The binder studied here covers a broad patch on a peptidyl-prolyl cis-trans isomerase from Weeksellaceae. This surface combines exposed strands, whose backbones offer hydrogen bonds, with loops and short helices bearing many nonpolar side chains.

Target sequence: MTIENNHVVAVKYILHTIEEDGTKTLVEETTSENPLTFLYGLGMMIPKFEQNILGLKAGDTAAFVIQPEEAYGEKQEDAIAQLPIDMFAEAGIPPVGAILPLSDNNGNNFQAFVVEVTPEVVIADLNHPMAGKVLDFQVEIVNTRPATEEELSHGHAHGIDGNEAH

The starting design, a 63-residue minibinder, is the first lead: QRYFRPEEDREFYRDLLRFQEMTPEEKRRFLESDPRFAERFREQFGGNDNEPGAGARFRQLLQ

A model of the two together, with the target as the first chain:
Amino acid sequence: MTIENNHVVAVKYILHTIEEDGTKTLVEETTSENPLTFLYGLGMMIPKFEQNILGLKAGDTAAFVIQPEEAYGEKQEDAIAQLPIDMFAEAGIPPVGAILPLSDNNGNNFQAFVVEVTPEVVIADLNHPMAGKVLDFQVEIVNTRPATEEELSHGHAHGIDGNEAH
Amino acid sequence: QRYFRPEEDREFYRDLLRFQEMTPEEKRRFLESDPRFAERFREQFGGNDNEPGAGARFRQLLQ
């Protein structure tokens, strides 16, 4: 059985990022006991990731690279914020490297990385952690099966074999 | 221009700054000992890790 739309797919993967100098950095790796399980073709996954595994079957492997524009996007310079230092007068001035919970006027929450602290400003990077990263995938298909009607109506996979898994 | 501000819950904000300075073992103990912080921490930084790489920030905070 090969992967197609409305399948539940289980994959093992190793993910690295690739730097401009060709250096690979490990991001994460699944184990054989805990593969990534998802509903194929329902927008849960990076579209290019889905394209690279379409038509594969259990036991098949693939290796592919996804550029930032087809993954988590390019880094955005307008997502580098200069925050007045007195904003932190009562909350506490954060150190460089801290992750801050910030919000905007619309109530959207952000996870900011503190890049620099001066007497006047805190410079924080609000980009997604994976923004600007080239993704290097090595994958193995563990299983693929048709999703149940319940899984499709809920928009979630219920484990590799179709049982509710939480 | 977008306006950004620190989280308004100052107790959570200060606890989060202290948490990031802890060792991994101290972090584990703190999460076990303060269930309100643990709930807010997961609410703020946890989320769904169904996409590869999406949970990198949450894992960074636990290290």
């Amino acid at each position: 059985m090969t992967i197609e739309n409305n399948h539940v797919v289980a994959v093992k993967y190793i993910l690295h990022t690739i730097e401009e100098d060709g250096t690979k950095t490990l991001v994460e790796e699944t184990t054989s006991e805990n593969p990534l399980t998802f509903l194929y073709g329902l927008g849960m996954m990076i579209p290019k990731f889905e394209q690279n595994i379409l038509g594969l079957k259990a036991g098949d492997t693939a290796a592919f690279v996804i550029q930032p524009e087809e993954a988590y996007g390019e880094k955005q310079e307008d997502a580098i914020a200069q925050l007045p230092i007195d904003m932190f007068a009562e909350a506490g001035i954060p150190p460089v490297g801290a992750i801050l919970p910030l919000s905007d006027n619309n109530g959207n929450n952000f996870q900011a990385f503190v890049v620099e602290v001066t007497p006047e400003v805190v410079i924080a990077d609000l980009n997604h952690p994976m923004a600007g990263k080239v993704l290097d995938f090595q994958v193995e298909i563990v299983n693929t099966r048709p999703a149940t009607e319940e899984e499709l109506s809920h928009g979630h996979a219920h484990g590799i074999d179709g049982n509710e898994a939480h | 221009q977008r306006y950004f501000r620190p989280e308004e819950d100052r107790e959570f904000y200060r606890d989060l700054l202290r948490f990031q300075e802890m060792t991994p073992e101290e972090k584990r103990r703190f999460l076990e000992s303060d269930p309100r912080f643990a709930e807010r921490f997961r609410e703020q930084f946890g989320g769904n890790d169904n996409e590869p790489g999406a949970g990198a920030r949450f894992r960074q905070l636990l290290q």

Every structure and effect described here comes from computer prediction rather than measurement. Each variant is built on the current lead and compared with it, and all swaps are in the binder.

## Variant 1: Tyr13Arg

The binder's Tyr13, in helix 1, rests against target Phe88, Ala91, Gly92 and Leu100 and hydrogen-bonds to the Gly92 backbone. Per the model, Tyr13Arg probably impairs recognition of the target severely. No reliable pose emerges. A flexible, charged chain is likely a poor substitute for a ring on this nonpolar patch.

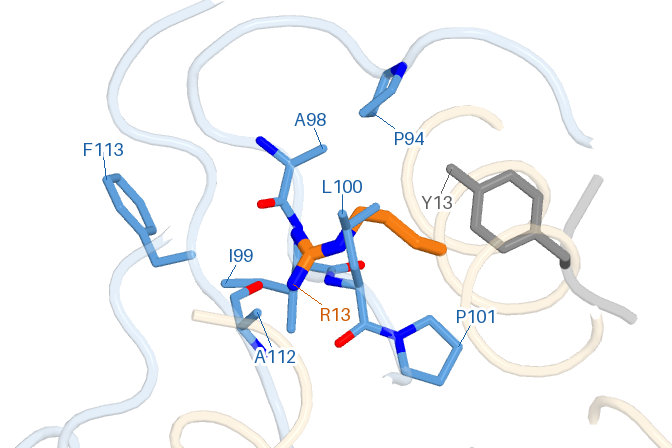
Tyr13Arg laid onto the earlier pose near target Ile99, Leu100 and Pro101, with the old side chain gray, the new one orange and target residues blue. Each close-up shows one of several predicted models, with close polar atoms joined by dashes; the discussion ignores those that don't recur across predictions.

## Variant 2: Phe45Asp and Leu61Gln

Phe45 in helix 3 and Leu61 in helix 4 both lean on target Ile99, and Phe45 also meets Gln111. With both swapped, predicted affinity falls sharply. The model cannot place the binder with confidence. Polar groups presumably cover Ile99 poorly, though either swap could be responsible.

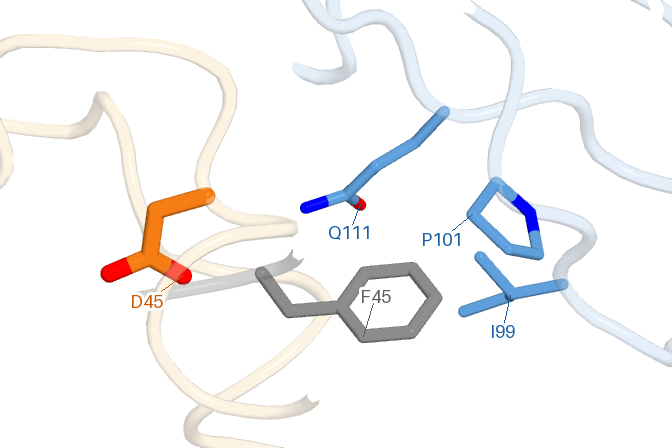
Phe45Asp beside target Ile99, Pro101 and Gln111.

## Variant 3: Pro52Gly

Pro52, in a binder loop, nestles among the target's Tyr13, Leu36, Met45 and Phe137, and its backbone hydrogen-bonds to Tyr72. According to the prediction, Pro52Gly makes the binder far worse at holding the target. The pose is again uncertain. Glycine likely leaves the pocket empty and loosens the loop.

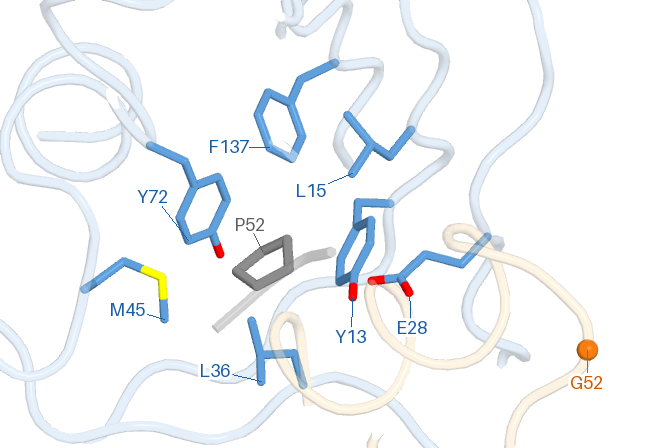
Pro52Gly laid onto the earlier pose, among target Tyr13, Leu36, Met45 and Phe137.

## Variant 4: Gln60Met

Gln60, in helix 4, has no lasting contact with the target. The model suggests that Gln60Met probably impairs recognition. Methionine only grazes target Ile99, while binder Pro6 loses Met87 and Phe4 gains Leu102. These small changes do not clearly explain the decline.

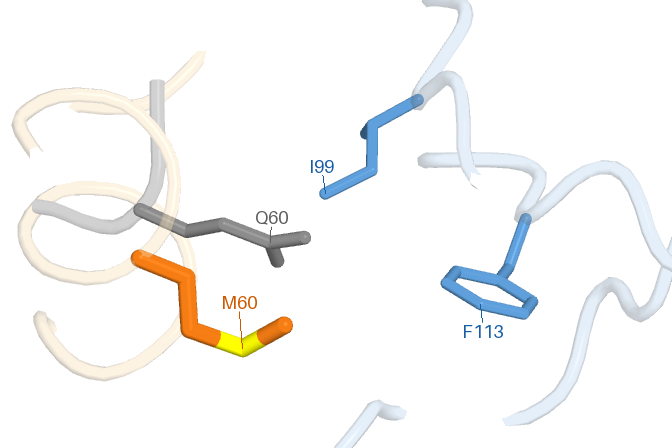
Gln60Met near target Ile99 and Phe113.

## Variant 5: Arg5Asn

Arg5, in the binder's opening loop, makes a backbone-to-backbone hydrogen bond with target Ser103. After Arg5Asn, computed affinity worsens. That bond disappears, asparagine just brushes target Met87, and binder Tyr3 and Phe4 change partners. The side chain may help set the loop's shape, and with it the backbone pairing.

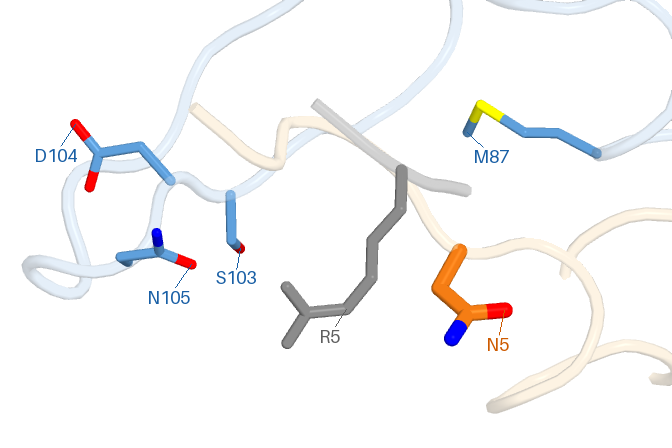
Arg5Asn near target Met87, Ser103 and Asp104.

## Variant 6: Glu51Ile

Loop residue Glu51 makes only glancing contact with target Met44, Met45, Ile46 and Tyr72. Glu51Ile is predicted to make the binder better at holding the target, and it becomes the current lead. Isoleucine settles against Ile46, and this greasy neighborhood likely suits a hydrocarbon better than a carboxylate. Elsewhere, binder Phe4 gives up contacts, while Arg10 reaches target Ala91, Phe12 reaches Pro101, and Gln44 bonds to the Leu102 backbone.

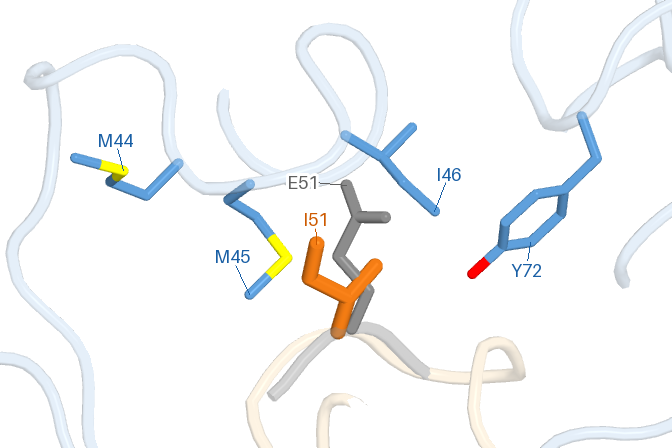
Glu51Ile beside target Met44, Met45, Ile46 and Tyr72.

## Variant 7: Gln20Asn and Arg57Lys

Gln20, in helix 1, lies against target Ile99 and hydrogen-bonds to its backbone. Arg57, in helix 4, touches Ile99, Gln111 and Pro129 and hydrogen-bonds to Gln111. Per the model, the pair probably weakens recognition greatly. Asn20 hardly reaches Ala98, and Lys57 keeps only Ile99 and Pro129. Both shorter side chains lose their hydrogen bonds, so even conservative swaps may fall short here, though their effects cannot be separated.

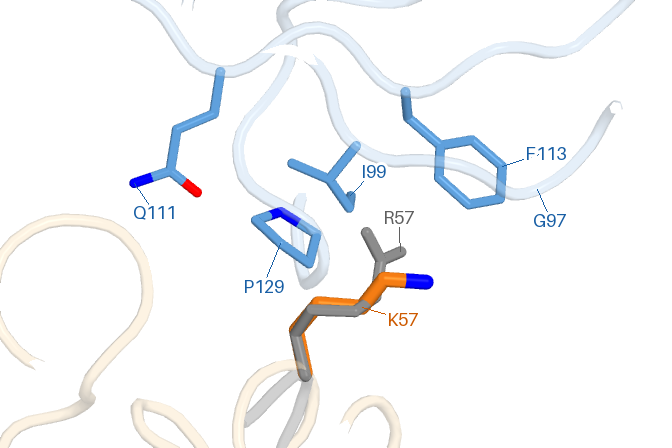
Arg57Lys near target Ile99, Gln111 and Pro129.

## Variant 8: Gly53Asn

The backbone of loop residue Gly53 hydrogen-bonds to target Glu28. With Gly53Asn, predicted affinity drops steeply. Asparagine contacts target Leu15, but the Glu28 bond is gone, and binder Phe12 and Tyr13 lose Pro101. The loop may fit best with no side chain here.

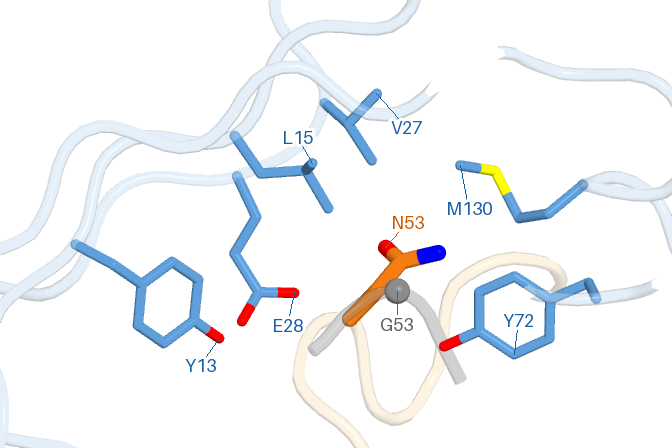
Gly53Asn near target Leu15, Val27 and Glu28.

## Variant 9: Gln20Pro

This swap alone removes the binder glutamine that bonds to the backbone of target Ile99. According to the prediction, Gln20Pro leaves the binder much worse at holding the target. Proline makes no stable contact, and binder Arg10 and Tyr13 each lose a partner. Proline cannot donate the hydrogen bond and may also distort helix 1.

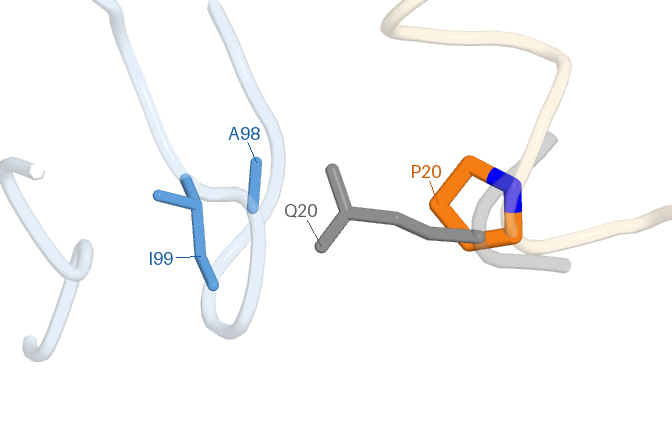
Gln20Pro near target Ala98 and Ile99.

## Variant 10: Gln44Lys and Phe45Gln

In helix 3, Gln44 touches target Pro101 and Asn109 and bonds to the Leu102 and Phe110 backbones, while Phe45 covers Ile99, Pro101 and Gln111. The model indicates that these swaps probably impair recognition badly. The binder shifts, with Lys44 skimming Pro101 and Gln111, and Gln45 holding nothing steadily. A new salt bridge from binder Arg2 to target Asp104 apparently cannot offset the combined loss of ring and hydrogen bonds.

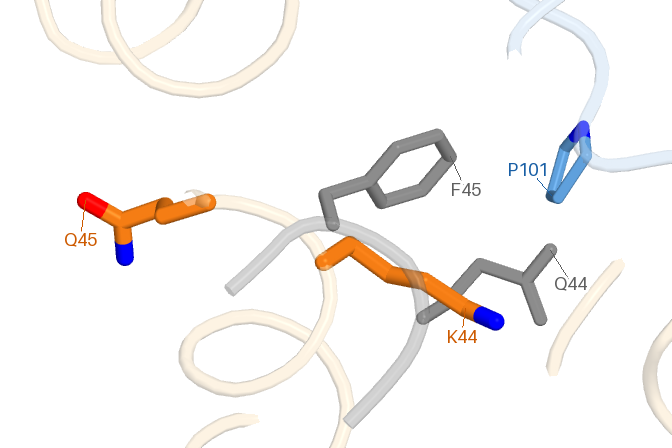
Gln44Lys and Phe45Gln near target Pro101, with the old binder laid onto the new pose.

## Variant 11: Arg2Leu and Phe12Ile

Arg2, in the opening loop, lightly touches target Ser103 and Asp104, and Phe12, in helix 1, sits on Pro101. For this pair, modelled affinity declines. Leu2 finds target Leu83, Asp104, Phe110 and Leu126, but Ile12 has no steady partner, and binder Tyr13 also leaves Pro101. Uncovering that proline may outweigh the new packing, although neither swap is tested alone.

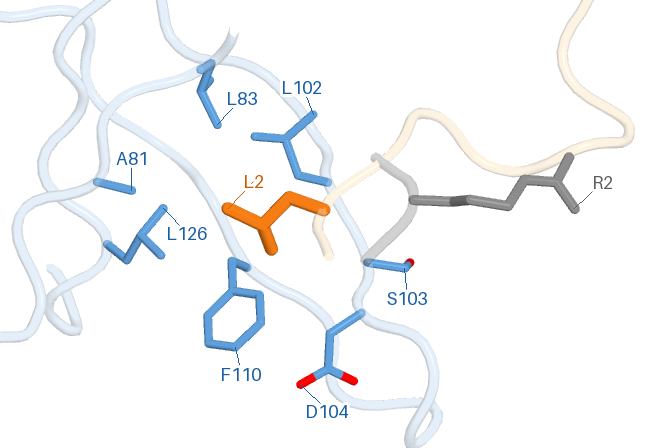
Arg2Leu among target Leu83, Asp104, Phe110 and Leu126.

## Variant 12: Leu16Val and Arg57Trp

Leu16, in helix 1, contacts target Pro101, while Arg57 lies across Ile99, Gln111 and Pro129. The prediction is that these swaps make the binder better at holding the target, and both enter the current lead. Val16 retains Pro101. Trp57 forgoes the hydrogen bond to Gln111 but keeps arginine's packing partners and adds Ala112, Phe113 and His128. The broad indole plausibly fills this site better, though valine may share the credit.

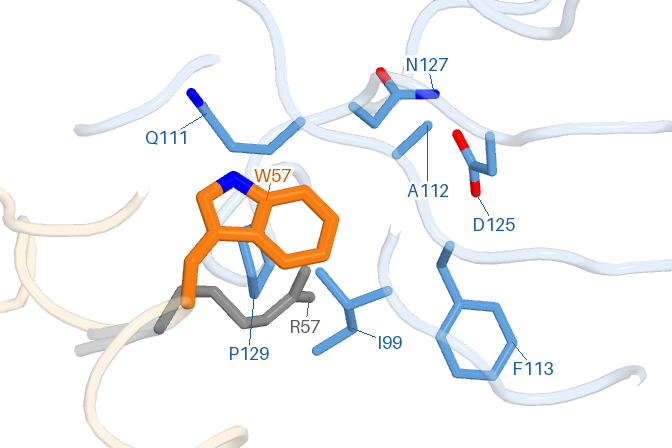
Arg57Trp against target Ile99, Gln111, Phe113 and Pro129.

## Variant 13: Glu7Asp

Glu7, in the opening loop, rests on target Pro101 and pairs with it backbone to backbone. Per the model, Glu7Asp probably leaves recognition intact, and the lead keeps glutamate. Aspartate preserves both interactions, likely because it retains the charge and the bond needs only the main chain.

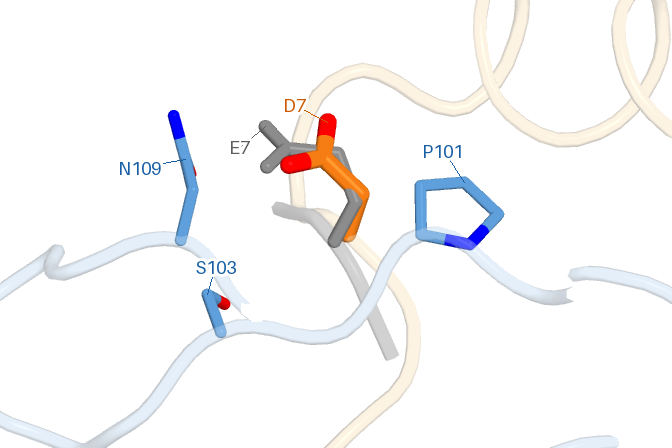
Glu7Asp near target Pro101, Ser103 and Asn109.

## Variant 14: Gln44Phe and Gly53His

Binder Gln44 now touches target Pro101 and hydrogen-bonds to Asn109, the Phe110 backbone and, through its own backbone, Gln111. Gly53 bonds to target Glu28. With both replaced, expected affinity worsens. Phe44 packs in place but keeps only the Gln111 bond. His53 retains Glu28, yet nearby binder Ala54 loses its backbone bonds to target Tyr72 and His128. Either the missing amide or a crowded loop could be the cause.

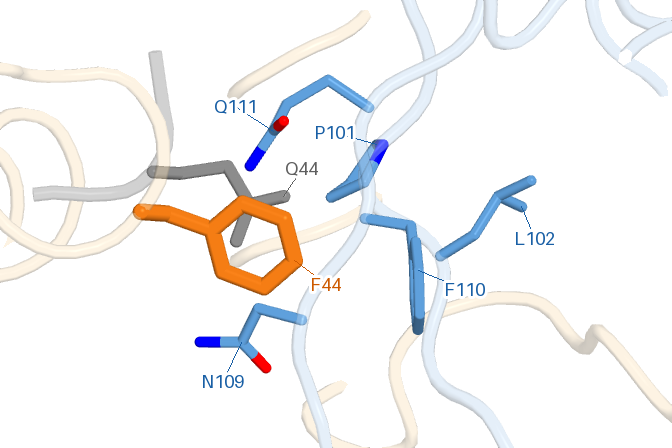
Gln44Phe beside target Pro101, Asn109, Phe110 and Gln111.

## Variant 15: Phe41Leu

Phe41, in helix 3, makes no sustained contact with the target. According to the prediction, Phe41Leu makes the binder better at holding it, and the swap joins the current lead. Leucine has no regular target partner either, so contacts do not explain the gain. Packing within the binder is one possibility.

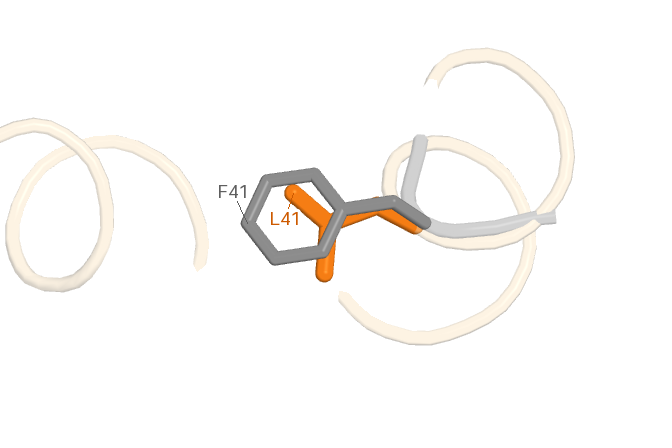
Phe41Leu, with no target residue close enough to draw.

## Variant 16: Gln20Glu

Binder Gln20 now lies against target Ala98 and Ile99, still bonding to the Ile99 backbone. The model suggests that Gln20Glu probably impairs recognition. Glutamate shows the same contacts, so they offer no explanation. A charge may be costlier to bury here than a neutral amide.

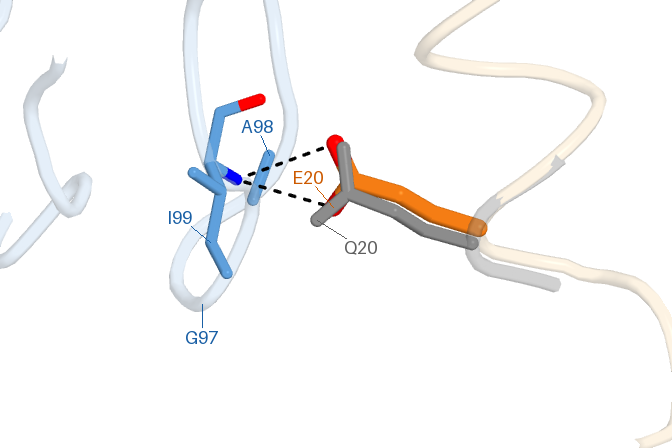
Gln20Glu beside target Gly97, Ala98 and Ile99.

## The final design and its target

The best design carries Leu16Val, Phe41Leu, Glu51Ile and Arg57Trp. It is predicted to bind far better than the start, with a confidently modelled interface.

Final sequence: QRYFRPEEDREFYRDVLRFQEMTPEEKRRFLESDPRFAERLREQFGGNDNIPGAGAWFRQLLQ

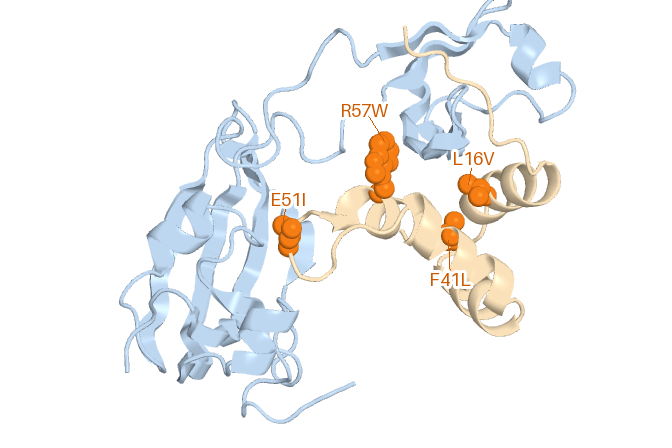
The final complex, with the target pale blue, the binder pale orange and side chains that differ from the start as orange spheres.

The predictions favor nonpolar cover for the target strand bearing Ile99 and Pro101, supplied by binder Phe12, Val16, Phe45 and Leu61. They favor an aromatic ring at binder position 13 against target Phe88 and Leu100, and a broad one at 57 against Phe113 and Pro129, although tryptophan is tested only alongside Val16. In the binder's later loop, they favor a hydrophobic side chain at 51, proline in the pocket at 52 and glycine at 53.

Polar contacts appear to depend on reach and geometry. Glutamine is preferred at binder position 20 and probably at 44, where it bonds to the target backbone. Arginine is preferred to asparagine at 5, while 7 accepts either acid. The predictions argue against putting charged or polar groups in place of the nonpolar anchors, adding bulk at 53, or gaining packing at the edge while uncovering target Pro101.